A tryptophan sits on a loop of the ribosomal silencing factor RsfS from Veillonella, in a site that also takes in leucines, other aromatic rings and strands bearing acidic side chains. This protein is the target for a helical minibinder of 75 residues. All structures and binding outcomes here are computed predictions, with no experimental measurement behind them.

Target: MKEKQDIKKITLALAQAGFDKKGTDIEIMDLEGLSSLADYFVLVSASNVKQAQSIADEIEDKGAEEGVTVLHREGYHEGEWILLDFGDIICHVFGGKETRTFYGLEQLWSDAARVEFVGA

Starting binder: SAREAKKRAVTEEMKSIARKMFEQKGIDDEEELQETKEEIAEIVKEHGDTISAASLALKALRDRVHDYLVRKAAQ

Predicted complex (target, then binder):
């Protein structure tokens, strides 16, 4: 298990990978002490299925560079809501803002603090 | 055991999230909610020793909500 500070740094790097592939509305939710599912969610919006897949690929590649492996991936082929499960971090890539708003993960875990992310 | 406690915690959190999503979508169908909760519990039982149980439960919830709303729109 990586140290708490290392997990946050990795989470920021995964968000940056989403930004590098032109992902929008990137949010990081801090779930420590709130959820049994993960310590962080990263949410990224894409304009379409192909961009969502490209973003997911970049996030996975960035994870490998940081020494974390995707343990499970769901929804890649459909591209409407791709889940990349790194264990302590789950990245959510939505193929459109409508799908993201529809499922409203931010509302479902509305007590989660947000980690500031400014894409470079 | 600690492992079993973790599986129960994930299951109960996902059941709570399922109810919240149903409420947010105006789904007032307790039978569908109960079936969704049962599917979540089955997923955690089958996959709870793997890290993927949470993401599989999230996907199952997504799929059931989507399918339900599509069916209701067609009626």
């Amino acid at each position: 298990m990586k140290e708490k500070q290392d997990i946050k740094k990795i989470t920021l790097a995964l968000a940056q990978a989403g930004f590098d592939k032109k992902g929008t509305d990137i949010e990081i939710m801090d779930l420590e002490g709130l959820s049994s599912l993960a310590d962080y969610f990263v949410l990224v919006s894409a304009s379409n299925v192909k961009q969502a897949q490209s973003i997911a690929d970049e996030i996975e590649d960035k994870g490998a560079e940081e020494g974390v492996t995707v343990l499970h991936r769901e929804g890649y082929h459909e591209g409407e809501w791709i889940l990349l499960d790194f264990g302590d971090i789950i990245c959510h890539v939505f193929g459109g803002k409508e799908t993201r708003t529809f499922y409203g993960l931010e509302q479902l875990w509305s007590d989660a603090a947000r980690v500031e992310f400014v894409g470079a | 055991s600690a492992r079993e406690a973790k599986k129960r915690a994930v299951t109960e959190e996902m059941k709570s999230i399922a109810r919240k999503m149903f409420e947010q979508k105006g789904i007032d169908d307790e039978e569908e909610l109960q079936e969704t909760k049962e599917e979540i519990a089955e997923i955690v039982k089958e996959h709870g020793d793997t890290i993927s149980a949470a993401s599989l439960a999230l996907k199952a919830l997504r799929d059931r909500v989507h399918d339900y709303l599509v069916r209701k729109a067609a009626q």

The binder's first helix meets that tryptophan, target Trp109, and the target loop from Ser35 to Leu37, while its third helix crosses the strands. Each step replaces binder residues in the incumbent, the best design so far.

## Step 1: Ile17, Lys25, Ser52

With methionine in place of Ile17, tryptophan in place of Lys25 and arginine in place of Ser52, the design ranks far lower. Arg52 gains a hydrogen bond to target His72, but Met17 loses target Leu108, and Trp25 gives up lysine's bond to the target Phe102 backbone. These losses may outweigh the gain.

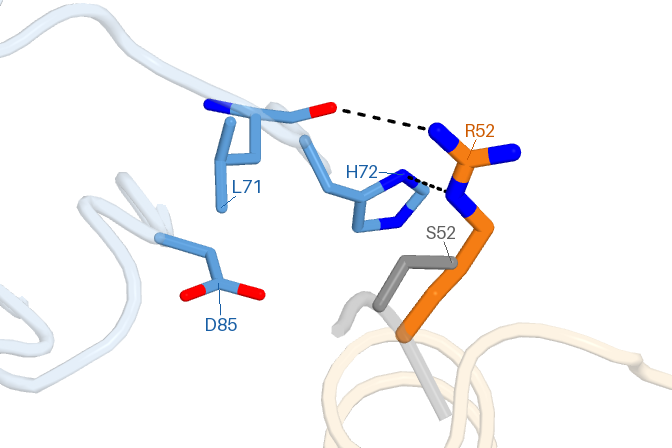
Arginine (orange) in place of Ser52 (gray), with target Leu71, His72 and Asp85 in blue. Each close-up shows one of several predicted models, with close polar atoms joined by dashes; the text follows the consensus of the predictions, so the two can differ.

## Step 2: Ala9, Ile17

Histidine in place of Ala9 and tryptophan in place of Ile17 are predicted to diminish binding sharply. Position 9 still only grazes the target. Trp17 reaches further, to target Leu37, Phe41 and Leu105, but binder Glu13 loses its hydrogen bond to target Trp109, suggesting that the large ring crowds its neighbours.

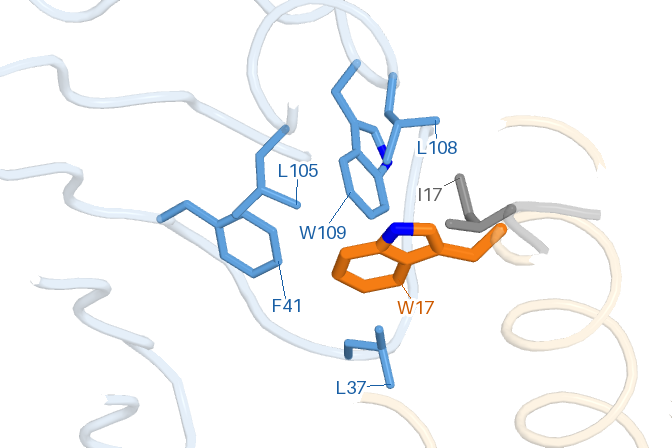
Tryptophan in place of Ile17, among target Leu37, Phe41, Leu105, Leu108 and Trp109.

## Step 3: Met21

Tyrosine in place of Met21 ranks worse. The ring keeps methionine's contacts with target Tyr103 and Leu108 and hydrogen-bonds to the former's backbone, while binder Val65 loses target Phe102. The contacts do not clearly explain the drop.

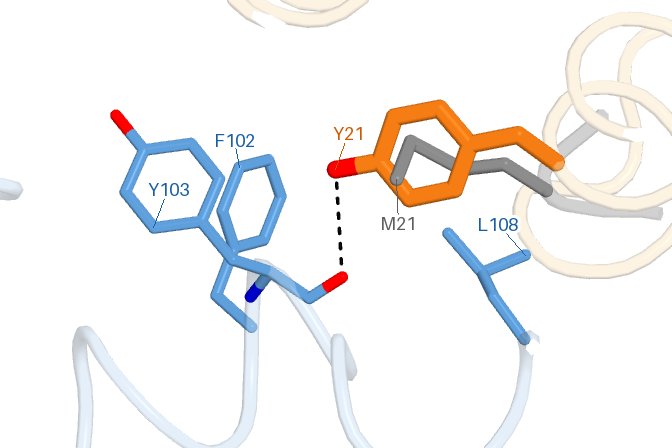
Tyrosine in place of Met21, beside target Phe102, Tyr103 and Leu108.

## Step 4: Glu13, Met21, Val65

With phenylalanine in place of Glu13, tryptophan in place of Met21 and tyrosine in place of Val65, predicted affinity is far lower. The variant cannot be placed reliably. One possible cause is that phenylalanine cannot reproduce glutamate's hydrogen bonds to target Ser35, Ser36 and Trp109.

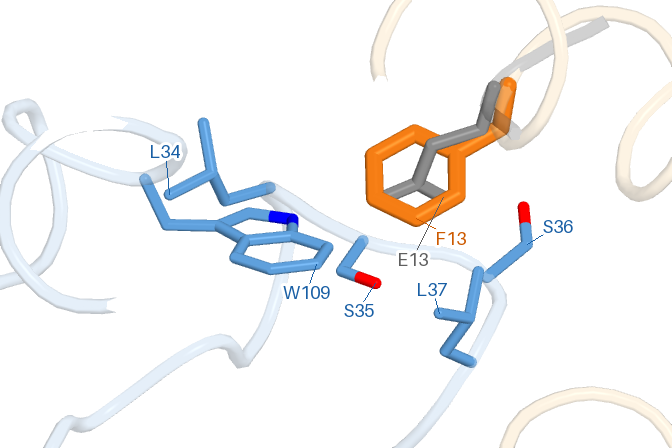
Phenylalanine in place of Glu13, overlaid on the earlier pose near target Ser35, Ser36 and Trp109.

## Step 5: Lys6, Ser55

Arginine in place of Lys6 and tyrosine in place of Ser55 rank higher, and both enter the incumbent. Serine hydrogen-bonded to target Asp85; in a shifted pose, tyrosine lies against target Glu74, Trp81 and Leu83 and bonds to the Trp81 backbone. Arg6 turns a simple contact with target Ser36 into a bond to its backbone. Either replacement could supply the gain.

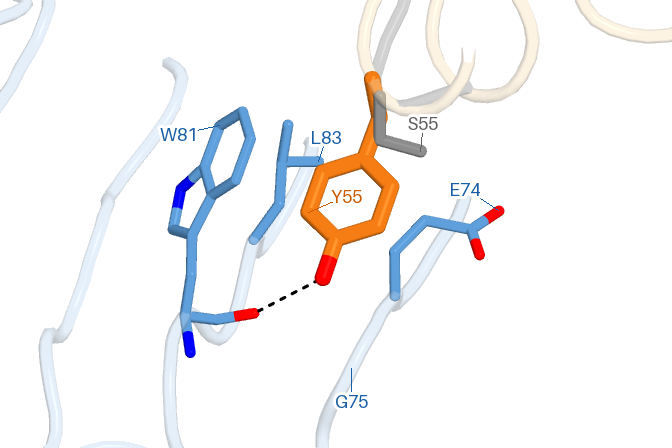
Tyrosine in place of Ser55 near target Glu74, Trp81 and Leu83, with the old binder overlaid on the new pose.

## Step 6: Glu13, Gln24, Ile51

Tyrosine in place of Glu13, threonine in place of Gln24 and methionine in place of Ile51 rank far worse. No trustworthy pose emerges, leaving the cause open. At stake are Glu13's hydrogen bonds, Gln24's bond to the target Gln107 backbone and Ile51's fit among target Leu37, Leu83, Asp85 and Ile90.

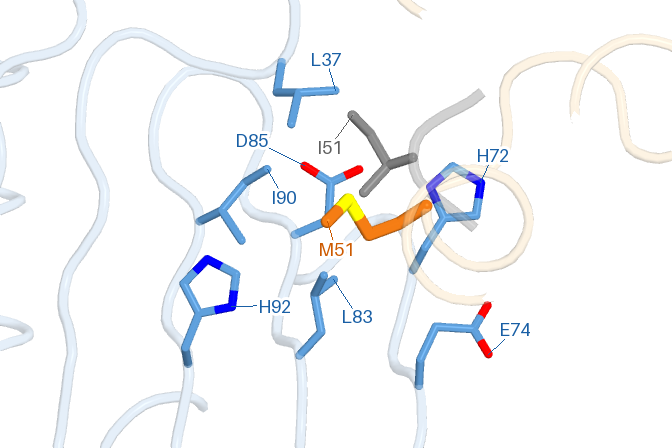
Methionine in place of Ile51, overlaid on the earlier pose near target Leu37, Leu83 and Ile90.

## Step 7: Glu13, Ile17, Leu58

Given methionine in place of Glu13, arginine in place of Ile17 and alanine in place of Leu58, the design is predicted to bind much more weakly. Met13 touches target Ser35 and Trp109 without glutamate's hydrogen bonds, and Ala58 offers target Trp81 a smaller side chain. Arg17's new salt bridge to target Asp111 apparently cannot compensate.

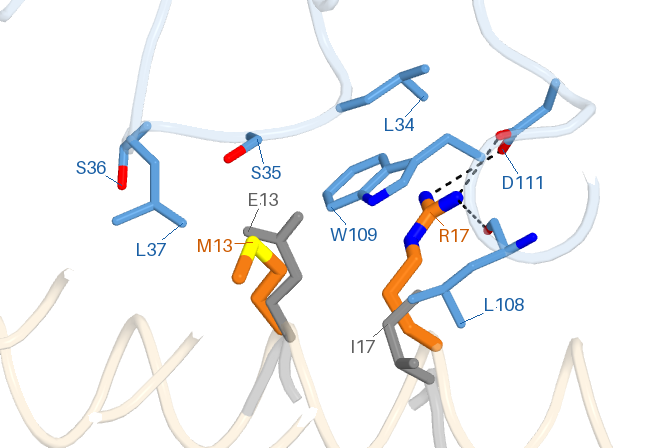
Methionine in place of Glu13 and arginine in place of Ile17, near target Ser35, Trp109 and Asp111.

## Step 8: Glu13, Leu58

Serine in place of Glu13 and isoleucine in place of Leu58 lower predicted affinity steeply. The pose shifts, and Ile58 reaches target Leu105 and Trp109 as well as Trp81. Ser13 holds no lasting contact, probably being too short to span glutamate's distance.

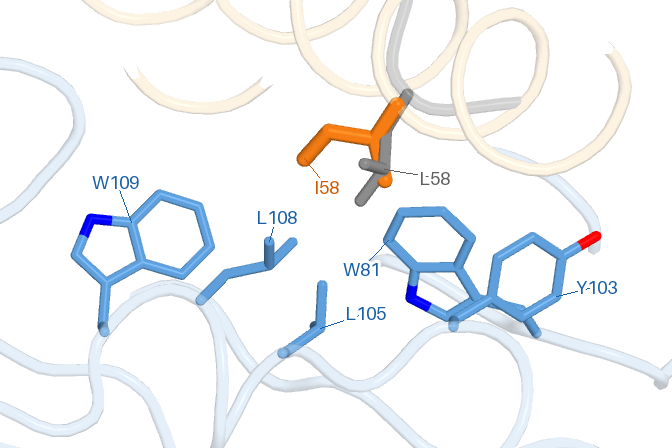
Isoleucine in place of Leu58, near target Trp81, Leu105 and Trp109.

## Step 9: Arg62

Alanine in place of Arg62 is predicted to boost binding and is carried forward. The methyl group keeps contact with target Phe102 and Tyr103, and binder His66 now meets that phenylalanine too. These rings may accommodate a small nonpolar group more easily than a long charged one.

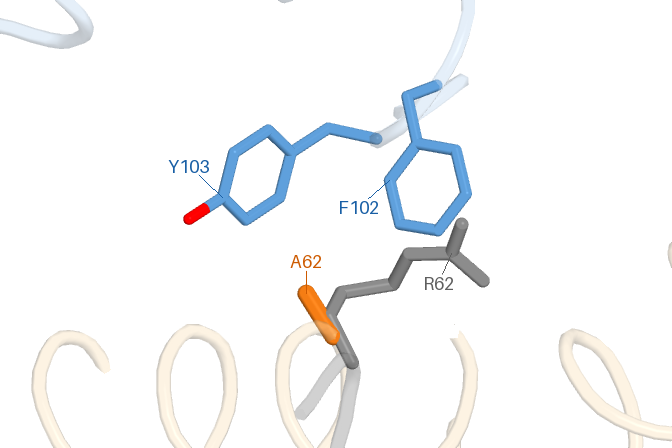
Alanine in place of Arg62, beside target Phe102 and Tyr103.

## Step 10: Lys25, Tyr55

With glutamate in place of Lys25 and lysine in place of Tyr55, the design ranks lower. Glu25 loses lysine's hold on target Phe102, while Lys55 retains tyrosine's partners. Binder Asp49 also comes close to target Asp85, so repulsion between the acids may contribute.

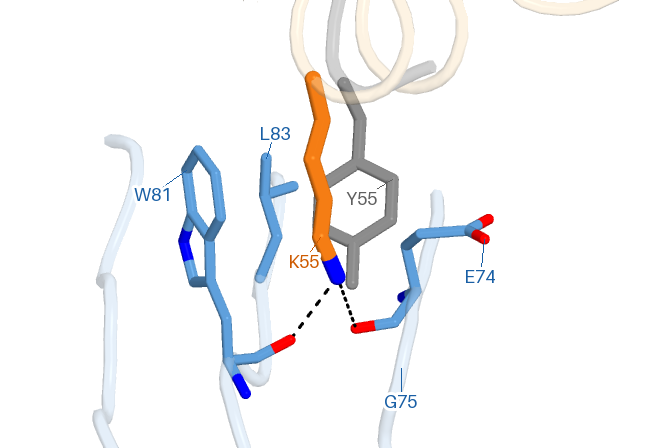
Lysine in place of Tyr55, near target Glu74, Trp81 and Leu83.

## Step 11: Val10, Ile17

Methionine in place of Val10 and phenylalanine in place of Ile17 rank far lower. Phe17 still meets target Leu108 and Trp109, but Met10 loses target Leu37, and binder Arg6 and Glu13 lose their bonds to target Ser36. Added bulk may push the helix off this loop.

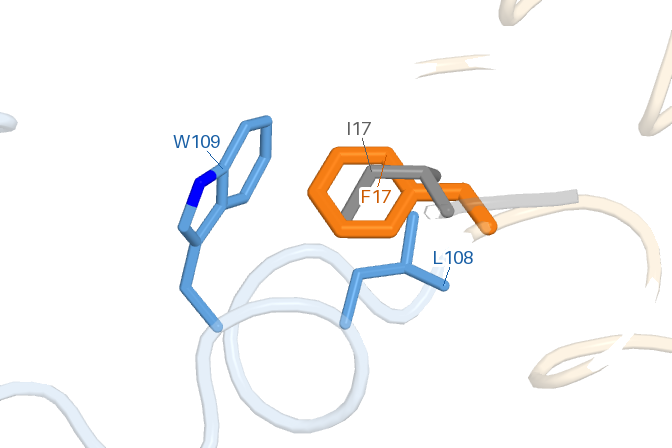
Phenylalanine in place of Ile17, beside target Leu108 and Trp109.

## Step 12: Ile17, Met21, Asp49

With leucine in place of Ile17, arginine in place of Met21 and asparagine in place of Asp49, the design is predicted to bind more tightly and becomes the incumbent. Leu17 preserves the packing against target Leu108 and Trp109. Arg21, unlike methionine, hydrogen-bonds to the backbone of target Tyr103 and Gly104. Asn49 sheds a charge and a bond to target His72. Elsewhere, binder Lys59 gains a salt bridge to target Glu80, and binder Lys25 leaves target Phe102. The credit cannot be apportioned.

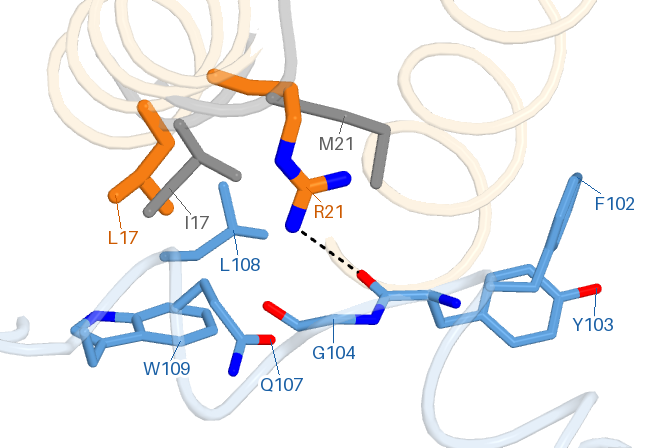
Arginine in place of Met21 and leucine in place of Ile17, near target Tyr103, Gly104, Leu108 and Trp109.

## Step 13: Glu13, Tyr55

Arginine in place of Glu13 and tryptophan in place of Tyr55 rank worse. Arg13 trades glutamate's network for a bond to the target Leu34 backbone. Trp55 extends to target Gly75 but lacks tyrosine's bond to the target Trp81 backbone. Either polar loss could matter.

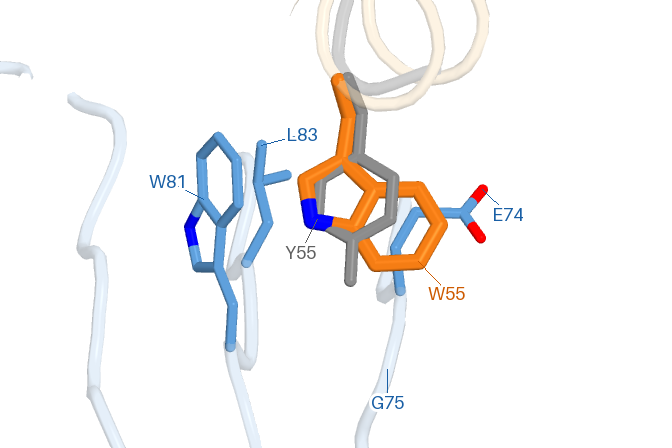
Tryptophan in place of Tyr55, near target Glu74, Gly75, Trp81 and Leu83.

## Step 14: Thr11

Glutamate in place of Thr11 leaves predicted affinity about the same. Neither side chain engages the target steadily, and the incumbent stands.

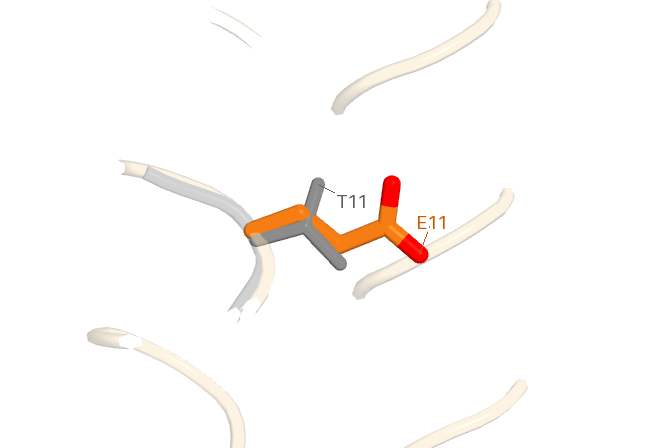
Glutamate in place of Thr11, with no target residue near enough to show.

## Step 15: Arg6, Asn49, Tyr55

Lysine in place of Arg6, aspartate in place of Asn49 and lysine in place of Tyr55 rank about level with the incumbent and are not kept. Lys6 loses the bond to target Ser36, and Asp49 still touches target His72. Lys55 rests on target Trp81 and Leu83 and keeps the backbone bond, perhaps doing much of tyrosine's job.

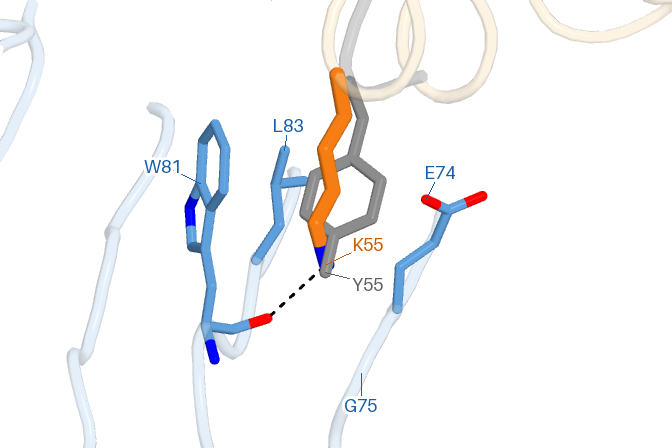
Lysine in place of Tyr55, beside target Glu74, Trp81 and Leu83.

## Step 16: Ala9

Isoleucine in place of Ala9 ranks about the same, so alanine stays. Isoleucine settles against target Ser36, which alanine only grazed, but binder Val10 and Ile51 lose target Leu37, possibly cancelling the gain.

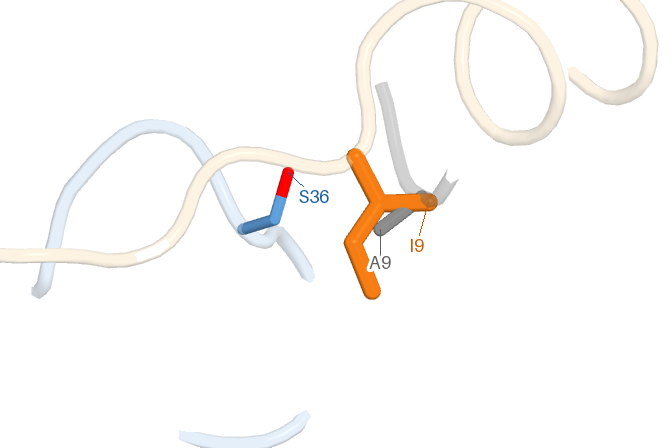
Isoleucine in place of Ala9, beside target Ser36.

## Step 17: Tyr55, Ala62

Valine in place of both Tyr55 and Ala62 is predicted to diminish binding. Val62 keeps alanine's partners. Val55 touches only target Trp81 and has no side-chain group to bond to its backbone, a plausible source of the loss.

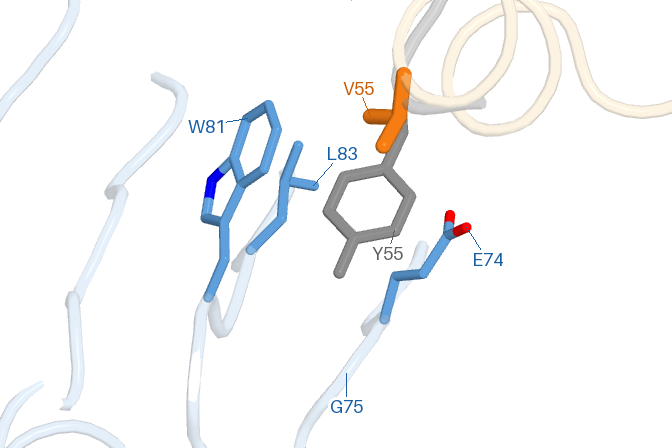
Valine in place of Tyr55, near target Glu74, Trp81 and Leu83.

## Step 18: Val10, Lys20, Arg21

With histidine in place of Val10, serine in place of Lys20 and alanine in place of Arg21, predicted affinity is lower. His10 only brushes target Leu37, where valine packed. Ser20 and Ala21 seem too short for this surface, forfeiting hydrogen bonds to target Tyr103, Gly104, Leu108 and Ser110.

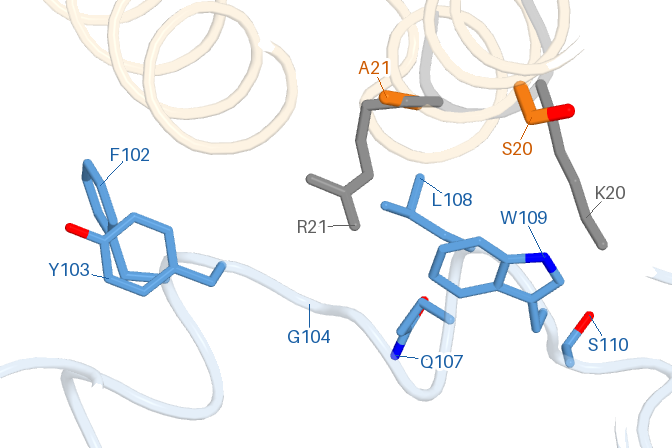
Alanine in place of Arg21 and serine in place of Lys20, near target Tyr103, Gly104, Leu108 and Ser110.

## Step 19: Ala9, Glu13, Tyr55

Isoleucine in place of Ala9, arginine in place of Glu13 and serine in place of Tyr55 rank far worse. The pose is too uncertain to read. Since Ile9 alone is neutral, suspicion falls on removing Glu13 and Tyr55.

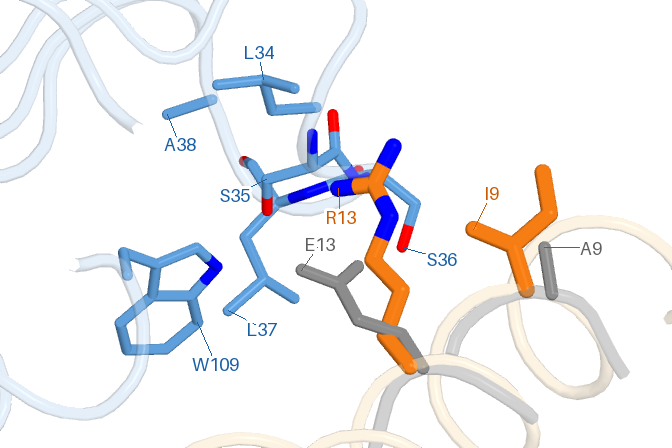
Arginine in place of Glu13 and isoleucine in place of Ala9, overlaid on the earlier pose near target Ser35, Ser36 and Trp109.

## What the predictions favor

The best design comes from step 12 and ranks far higher than the start, with a confidently predicted interface. It carries Arg6, Leu17, Arg21, Asn49, Tyr55 and Ala62.

Final binder: SAREARKRAVTEEMKSLARKRFEQKGIDDEEELQETKEEIAEIVKEHGNTISAAYLALKALADRVHDYLVRKAAQ

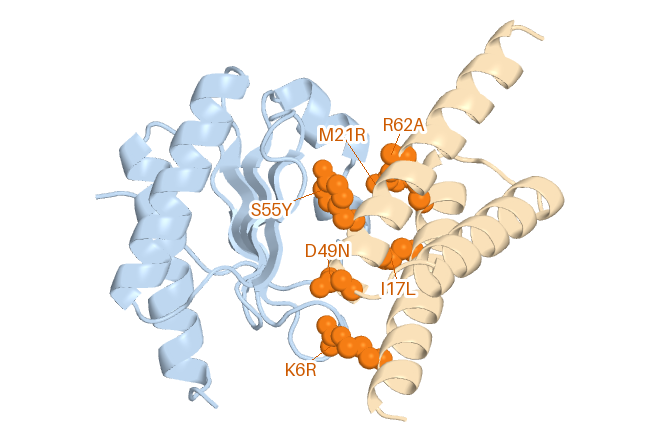
The final complex, with the target pale blue, the binder pale orange and side chains changed from the start as orange spheres.

On the binder's first helix, the predictions favor glutamate at 13, hydrogen-bonded to target Ser35, Ser36 and Trp109, and leucine or isoleucine at 17 against target Leu108 and Trp109. Long hydrogen-bond donors at 20 and 21, here lysine and arginine, reach the target backbone.

On the third helix, the best design keeps aliphatic Ile51 and Leu58 on the target's hydrophobic surface. Position 55 appears to need a side chain that both packs and bonds to the target Trp81 backbone, as tyrosine does and lysine also can. Alanine at 62, facing target Phe102 and Tyr103, is the only gain traced to a single replacement.

The predictions argue against replacing Glu13, against aromatic or long side chains at 17, against aromatics at 21 and against shortening 20, 21 or 55. Except for tyrosine at 21, these warnings rest on combined replacements, so they describe patterns rather than isolated effects.